The target is a type II toxin-antitoxin system RelE/ParE family toxin from Acidobacteriota, possibly a single domain of it.

Target sequence: MAGSGDPQEGFAAGFTPAGPQKVKRTGLRLSEAAAADIVEQADRYKEQSGPPLAKRWEKAVTSALLRVLENPRAGTICTFRRAELSGVRRVPVAGFRKHLIFYQFRGAEILVLRVLHGARDLESLR

Starting nanobody (VHH), numbered sequentially along the chain: QVQLQESGGGLVQAGGSLRLSCAASERTLSLYAVGWFRQGPGKEREFAAAIVALTGRTYYADSVKGRFTISRDNDKNTVYLQMNSLKPDDTAVYYCAAGWLENSDGLDNPDGYDYWGQGTQVTVSS

Modelled complex:
Amino acid sequence: MAGSGDPQEGFAAGFTPAGPQKVKRTGLRLSEAAAADIVEQADRYKEQSGPPLAKRWEKAVTSALLRVLENPRAGTICTFRRAELSGVRRVPVAGFRKHLIFYQFRGAEILVLRVLHGARDLESLR
Amino acid sequence: QVQLQESGGGLVQAGGSLRLSCAASERTLSLYAVGWFRQGPGKEREFAAAIVALTGRTYYADSVKGRFTISRDNDKNTVYLQMNSLKPDDTAVYYCAAGWLENSDGLDNPDGYDYWGQGTQVTVSS
């Protein structure tokens, strides 16, 4: 049973329990590194297989980010040892399932940290 | 819901430059294709330029290619249209539009844009 006035352990600090109309929407920001990850992969697909694959990549990443924006807690929680990576979640890019979007959700803010091929270890990157 | 506000229009002499801004509220532009369309006196609305905010991919109408540059600043949630070497024929109301990147390659198709600003007037005098 949820406590009356206490923050629920299952809720992010930025989520408000259901009630009257909310006046604040969840924000989403891409770090420079995440934006670069997305562009570099689009360029790689364009070079390897031409514009249609690059466009599919753009659409797939966009769709994945929209799903994160609509349901920020759906991502799998990652366990990293570095403190600055606390609370990181991951979701796959549908259709490019070895690519993962890593993000943090704190308050009403989503910060997208990286978009990496799954063979790469986020913790070892600077 | 995306609310778009254009600014930067005005009167300029032929050969001059203007920079238009399209600022969004409530949701990030980084997940949209953002286009500029224009409507001159007695003319149909026509495409000028578009950018995929996520990747930075751009597309230009032939009539403005080389003179106009579209760009984005995701941190400011704003898309810009730098207009150089302006001609009297560039006189128009300029509209910013945003839409989802779906199945279409048609960044120049107004039907692909779901959200529209109110427009800003650009007048280029001889």
């Amino acid at each position: 049973m949820a406590g009356s006035g206490d923050p629920q352990e299952g809720f992010a600090a930025g989520f408000t329990p259901a009630g009257p109309q909310k006046v604040k929407r969840t924000g989403l920001r891409l770090s420079e590194a995440a934006a670069a990850d997305i562009v570099e992969q689009a360029d790689r697909y364009k070079e390897q297989s031409g514009p249609p694959l690059a466009k599919r990549w753009e659409k797939a990443v966009t769709s994945a980010l929209l799903r994160v924006l609509e349901n920020p807690r759906a991502g799998t929680i990652c366990t990293f040892r570095r403190a600055e990576l606390s609370g990181v979640r991951r979701v796959p890019v549908a259709g490019f399932r070895k690519h993962l979007i890593f993000y943090q959700f704190r308050g009403a803010e989503i910060l997208v940290l990286r978009v990496l091929h799954g063979a790469r270890d986020l913790e070892s990157l600077r | 819901q995306v609310q778009l506000q254009e600014s930067g229009g005005g009167l300029v002499q032929a050969g001059g430059s203007l920079r238009l801004s399209c600022a969004a509220s409530e949701r990030t532009l980084s997940l949209y294709a953002v286009g500029w369309f224009r409507q001159g006196p007695g003319k149909e609305r026509e495409f000028a330029a578009a950018i995929v905010a996520l990747t930075g991919r751009t597309y230009y109408a032939d009539s403005v290619k080389g003179r106009f540059t579209i760009s984005r600043d995701n941190d400011k949630n704003t898309v810009y249209l730098q207009m150089n070497s302006l001609k009297p024929d560039d006189t128009a109301v300029y509209y910013c539009a945003a839409g989802w990147l779906e199945n279409s390659d048609g960044l120049d198709n107004p039907d692909g844009y779901d959200y529209w600003g109110q427009g800003t007037q650009v007048t280029v005098s001889s």

All structures and binding outcomes here are computed predictions, with no affinity measurements behind them.

## Step 1: Trp100Leu

With Trp100Leu in the binder's CDR3, predicted affinity rises sharply. Both tryptophan and leucine rest against the target's Leu66, but the pose shifts, and binder Leu54 now also reaches target Leu30 and Leu65. The smaller side chain may let the nanobody settle more closely onto this hydrophobic surface. The variant becomes the baseline, the best design so far and the parent of the next step.

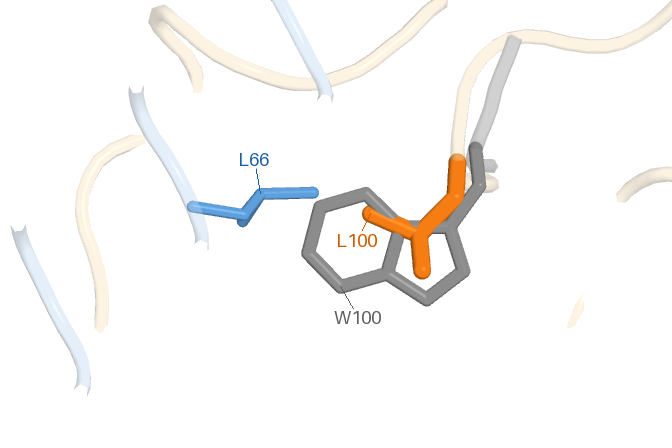
Trp100Leu beside target Leu66, with the old side chain in gray, the new one in orange and target residues in blue. These views use one predicted model apiece and draw its polar contacts as dashes; the text counts only contacts that most of the models share.

## Step 2: Arg57Ser

Arg57Ser, in CDR2, is expected to hurt badly. The arginine forms a salt bridge with target Glu58 and lies against both that residue and the like-charged Lys55. With serine, the complex cannot be modelled reliably. A short, neutral side chain cannot replace the bridge, which probably outweighs any repulsion from Lys55. Arg57 stays.

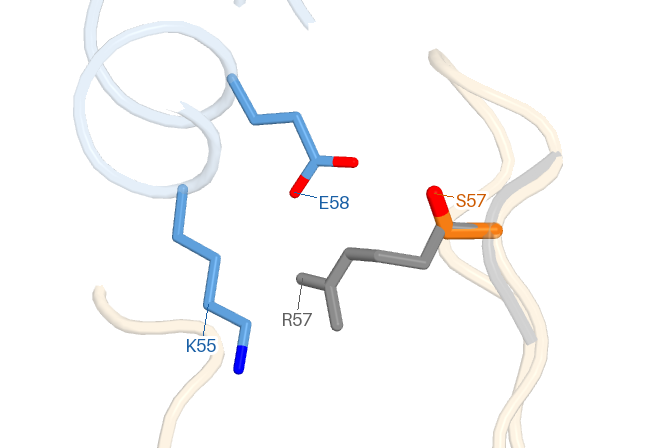
Arg57Ser overlaid on the baseline pose, with target Lys55 and Glu58.

## Step 3: Ser30Phe and Gly99Asn

Combining Ser30Phe in CDR1 with Gly99Asn in CDR3 brings a large rise in predicted affinity. Serine only grazes the target's strand residues Leu28 and Leu30, whereas phenylalanine packs against both. Binder position 99 has no consistent contact before or after.

The pose also shifts. Binder Leu31 and Leu101 gain contact with target Thr62, and binder Tyr59 hydrogen-bonds to target Lys55, while binder Leu54 leaves target Leu30 and Leu65. Covering the leucines with a nonpolar ring is a plausible source of the gain, but the substitutions are not tested separately. Both enter the baseline.

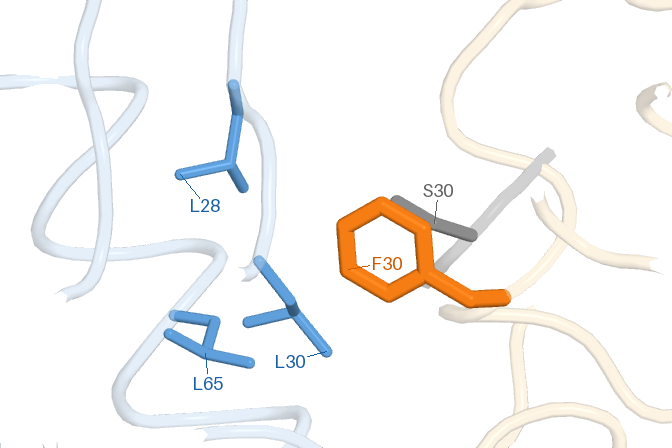
Ser30Phe with target Leu28, Leu30 and Leu65.

## Step 4: Leu54Ile

Predicted affinity rises with Leu54Ile in CDR2. The side chain keeps its contact with target Ile38 and trades Val61 for Thr62. Isoleucine is equally large but branches nearer the backbone, which may fit this helical surface better.

Elsewhere, binder Leu31 and Leu100 lose target Leu66, binder Tyr59 loses its hydrogen bond, and binder Arg27 approaches the like-charged target Arg29. These changes look unfavorable, so the contacts explain the gain only in part. Ile54 is carried forward.

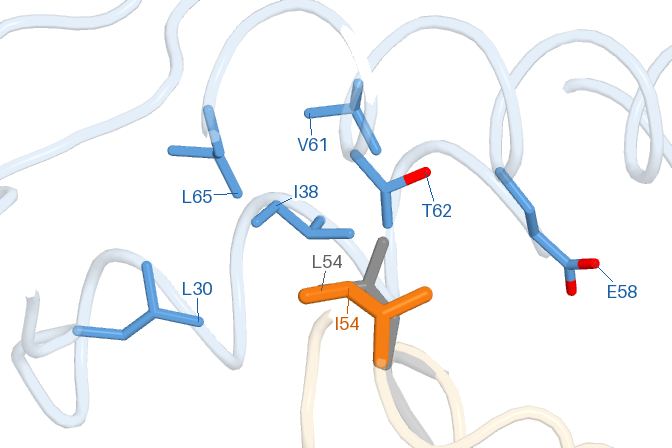
Leu54Ile among target residues including Ile38, Val61 and Thr62.

## Step 5: Leu101Ile

The same exchange in CDR3, Leu101Ile, makes predicted affinity fall steeply. Leucine lies against target Glu58 and Lys59, presumably along the nonpolar stretches of their side chains. The variant adopts a different pose, where isoleucine merely brushes target Leu28. Branching next to the backbone may fit poorly here or alter the loop's shape. The baseline keeps Leu101.

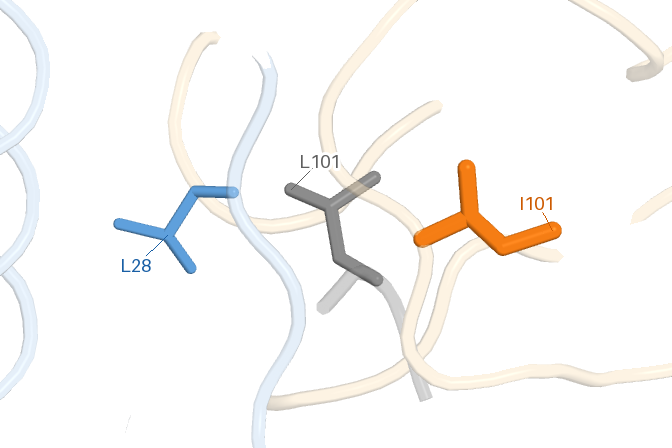
Leu101Ile near target Leu28, with the baseline binder overlaid on the variant's pose.

## Step 6: Ile54Trp

Ile54Trp is expected to hurt considerably. Isoleucine touches target Ile38 and Thr62, but tryptophan retains only Thr62, and the nanobody sits in a different pose. The bulky ring system is probably too large for a space that accepts leucine or isoleucine. The substitution is dropped.

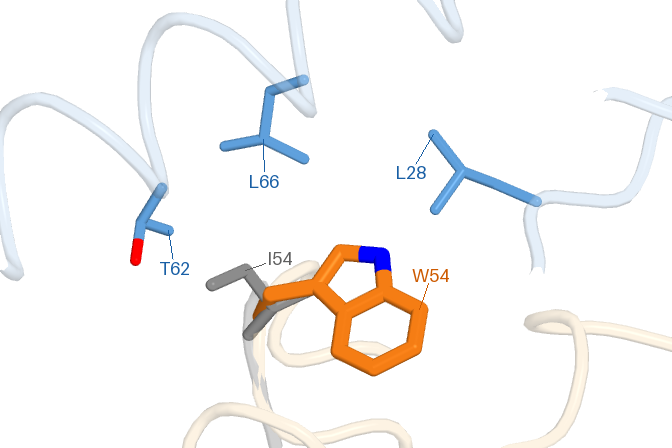
Ile54Trp with target Leu28, Thr62 and Leu66, the baseline binder overlaid on the variant's pose.

## Step 7: Asn103Lys

Asn103Lys, in CDR3, leaves predicted affinity essentially unchanged. Neither side chain makes a lasting contact with the target, so the added positive charge appears to have no partner to attract or repel. Asn103 is retained.

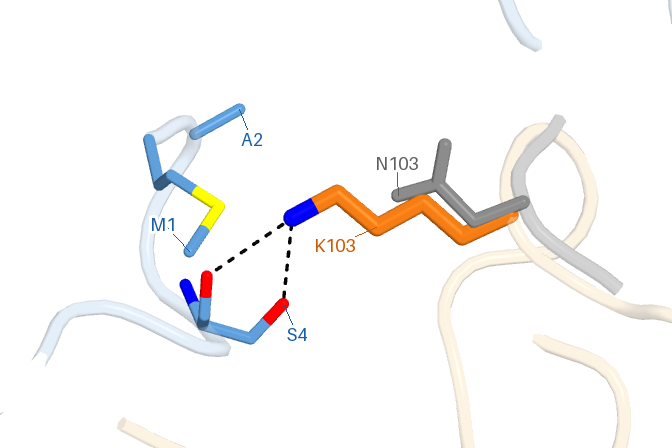
Asn103Lys with target Met1, Ala2 and Ser4.

## Step 8: Thr28Arg

Predicted affinity falls a long way with Thr28Arg in CDR1. The threonine sits against target Leu28, and replacing it leaves no dependable pose. Arginine would bring a long, charged side chain to a nonpolar contact beside the target's positive Arg29, so crowding and repulsion are both possible causes. The baseline stands.

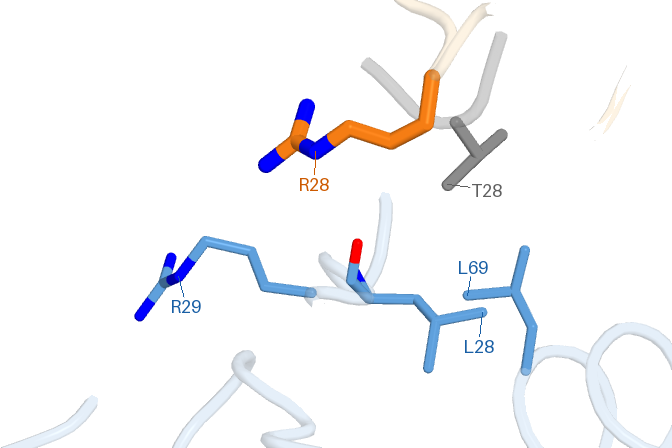
Thr28Arg overlaid on the baseline pose, with target Leu28, Arg29 and Leu69.

## Step 9: Arg57Phe

Arg57Phe is expected to hurt severely. The salt bridge to target Glu58 disappears, the pose changes, and phenylalanine finds no stable contact. Since both a small polar residue and a large aromatic one fare poorly here, the positive charge is probably what counts. Arg57 remains in the baseline.

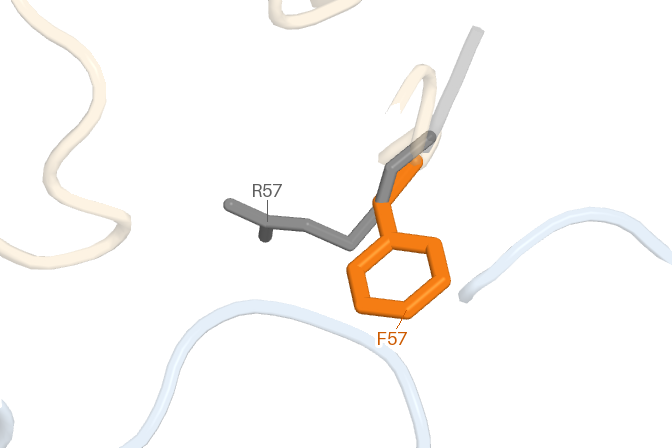
Arg57Phe with the baseline binder overlaid on the variant's pose and no target residue near enough to draw.

## Step 10: Arg27Lys and Ile54Phe

When Arg27Lys in CDR1 accompanies Ile54Phe in CDR2, predicted affinity falls sharply. In the baseline, Arg27 forms a salt bridge with target Glu109 despite the nearby target Arg29, and Ile54 contacts target Ile38 and Thr62. The variant has no trustworthy pose. Lysine keeps the charge but has less reach, while phenylalanine may crowd the site as tryptophan seems to. Either could be responsible, and neither is kept.

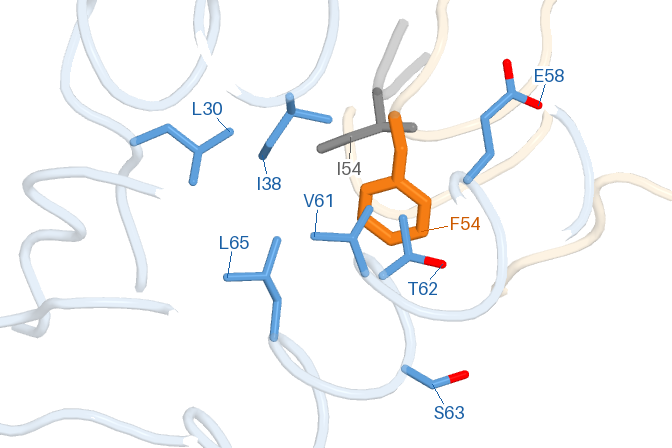
Ile54Phe overlaid on the baseline pose, among target residues including Ile38, Val61 and Thr62.

## Step 11: Leu101Met

Leu101Met makes little difference to predicted affinity. Methionine preserves the packing against target Glu58 and Lys59 and extends to Thr62, while binder Asp105 gains a backbone hydrogen bond with target Lys55. The added contacts bring no clear benefit. Like leucine, methionine has no branch next to the backbone, which may be why it is tolerated where isoleucine is not. The baseline still carries Leu101.

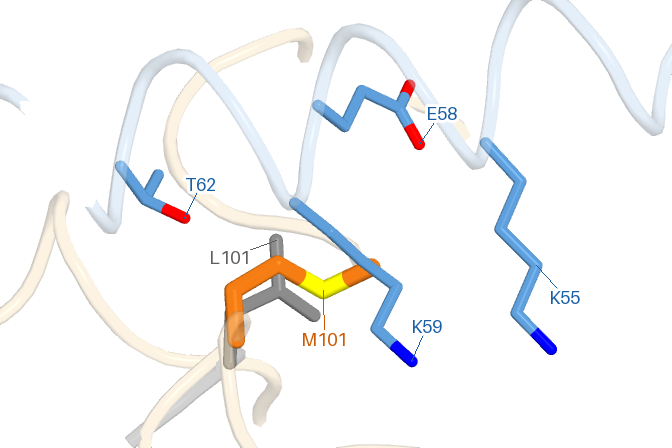
Leu101Met with target Lys55, Glu58, Lys59 and Thr62.

## Step 12: Thr55Val

In CDR2, Thr55Val causes a large fall in predicted affinity. Threonine both touches target Glu58 and hydrogen-bonds to it. Valine has nearly the same shape and packs against Glu58 and target Val39, but lacks the hydroxyl.

The pose shifts, returning binder Leu31 and Leu100 to target Leu66 and moving binder Arg27 away from target Arg29. It also breaks a salt bridge between binder Glu102 and target Arg67. The extra hydrophobic contact apparently cannot make up for the lost polar bonds, and Thr55 stays.

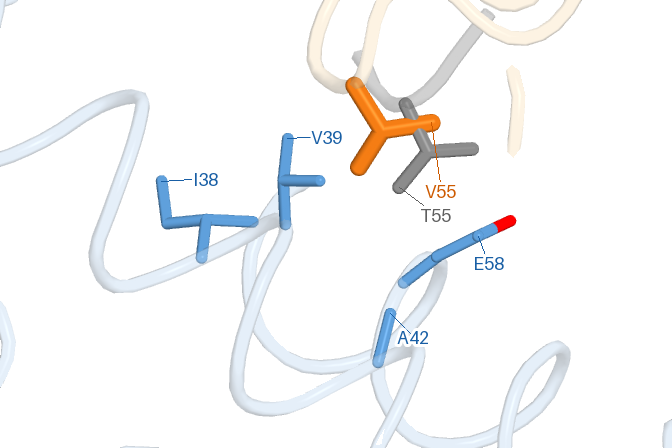
Thr55Val with target Ile38, Val39, Ala42 and Glu58.

## Step 13: Phe30Gly and Ser104Leu

Together, Phe30Gly in CDR1 and Ser104Leu in CDR3 are expected to hurt greatly. Glycine gives up the packing on target Leu28 and Leu30, and the backbone hydrogen bond between binder position 104 and target Lys59 is lost.

In the shifted pose, binder Ile54 leaves target Thr62 and binder Glu102 loses its bridge to target Arg67. Binder Leu31 regains target Leu66, and binder Arg27 moves clear of target Arg29. Both substitutions remove an interaction, so the loss cannot be assigned to just one. The pair is discarded.

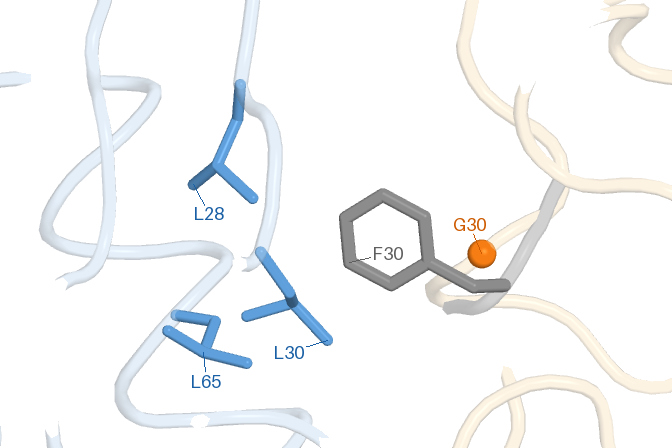
Phe30Gly with target Leu28, Leu30 and Leu65.

## Step 14: Glu102Asp

Predicted affinity falls markedly with Glu102Asp in CDR3. Glutamate hydrogen-bonds to target Ser63 and forms a salt bridge with target Arg67, while the aspartate variant cannot be placed with confidence. The charge is the same but the side chain is one carbon shorter, suggesting that reach matters as well as charge. Glu102 is kept.

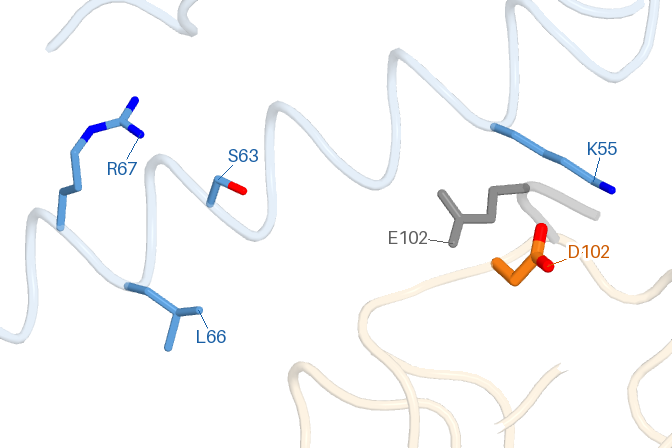
Glu102Asp with target residues including Ser63, Leu66 and Arg67.

## Step 15: Phe30Tyr and Leu31Trp

The CDR1 pair Phe30Tyr and Leu31Trp is expected to hurt substantially. Binder Phe30 covers target Leu28 and Leu30, and binder Leu31 rests on target Thr62 and Leu65. No reliable pose emerges once both are enlarged. A hydroxyl among leucines could be costly, as could tryptophan's bulk against the helix, but the two effects cannot be separated. The baseline is unchanged.

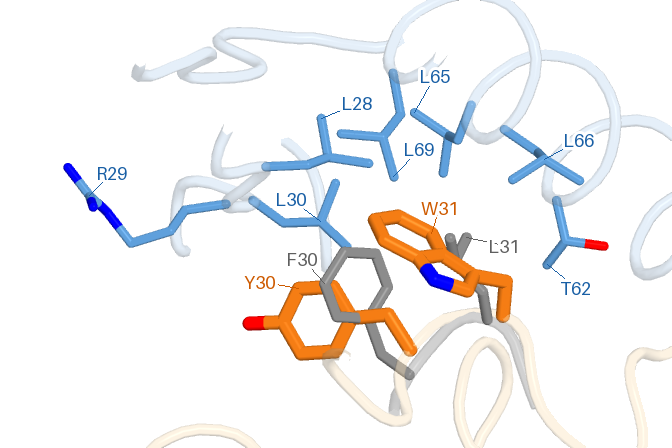
Phe30Tyr and Leu31Trp overlaid on the baseline pose, with target residues including Leu28, Leu30, Thr62 and Leu65.

## Step 16: Phe30Ile and Asp114Gly

With Phe30Ile in CDR1 and Asp114Gly in CDR3, predicted affinity holds about level. Isoleucine keeps target Leu30 but loses target Leu28, and binder position 114 has no regular contact in either form. Binder Thr28 picks up target Leu69, binder Leu31 picks up target Leu66, and binder Arg27 moves away from target Arg29. These changes may offset the smaller side chain, suggesting that an aromatic ring is not essential at binder position 30. Neither substitution is adopted.

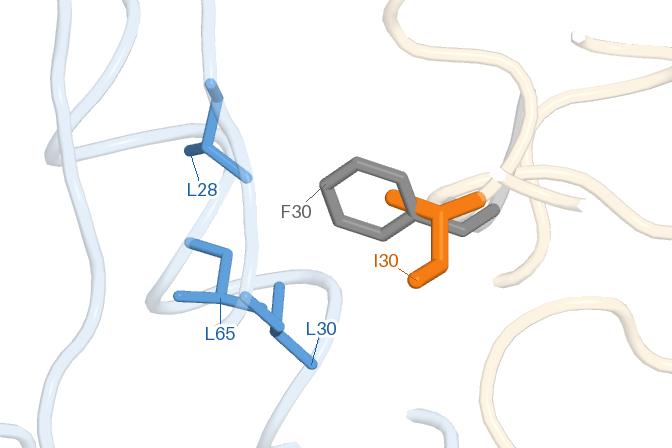
Phe30Ile with target Leu28, Leu30 and Leu65.

## Step 17: Thr55Met

Thr55Met sends predicted affinity far below the baseline. Methionine cannot reproduce threonine's hydrogen bond to target Glu58, and the variant yields no credible pose. Its length may add crowding, but the similarly poor result with valine points to the missing hydroxyl as the shared cause. Thr55 is retained.

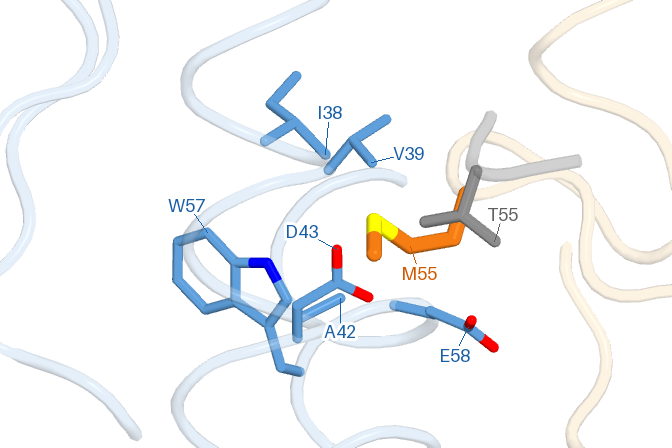
Thr55Met overlaid on the baseline pose, with target residues including Ile38, Val39, Ala42 and Glu58.

## The final design

The best design is the baseline reached in step 4, carrying Ser30Phe, Leu54Ile, Gly99Asn and Trp100Leu. Its predicted affinity is far above that of the starting nanobody, and its interface is modelled with confidence.

Final sequence: QVQLQESGGGLVQAGGSLRLSCAASERTLFLYAVGWFRQGPGKEREFAAAIVAITGRTYYADSVKGRFTISRDNDKNTVYLQMNSLKPDDTAVYYCAANLLENSDGLDNPDGYDYWGQGTQVTVSS

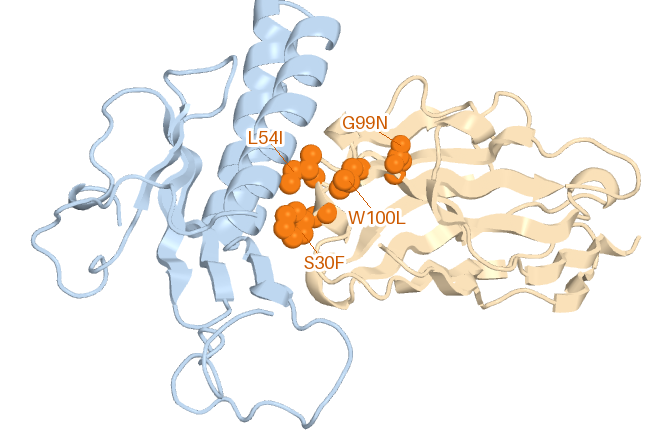
The final complex, with the target in pale blue, the binder in pale orange and the side chains that differ from the start as orange spheres.

## What the target wants

The predictions favor well-fitted nonpolar side chains across the target's strand and helices. Binder position 30 suits a hydrophobic residue over target Leu28 and Leu30, with phenylalanine in the best design and isoleucine a possible alternative. Beside it, binder Thr28 meets target Leu28, and binder Leu31 meets target Thr62 and Leu65. Position 54 prefers isoleucine against target Ile38 and Thr62, while position 101 takes leucine or methionine against target Glu58 and Lys59. At position 100, leucine is favored over tryptophan, although it has no steady contact in the final model.

The polar contacts appear to need specific partners. Target Glu58 calls for a hydroxyl at binder position 55 and a positive charge at 57, supplied by threonine and arginine. Target Ser63 and Arg67 call for the full length of binder Glu102. Binder Arg27 pairs with target Glu109, and binder Ser104 makes a backbone hydrogen bond with target Lys59, though neither is tested alone.

The predictions argue against tryptophan at binder position 54, isoleucine at 101, arginine at 28 and aspartate at 102. They also disfavor giving up either polar bond to target Glu58 in exchange for a hydrophobic side chain.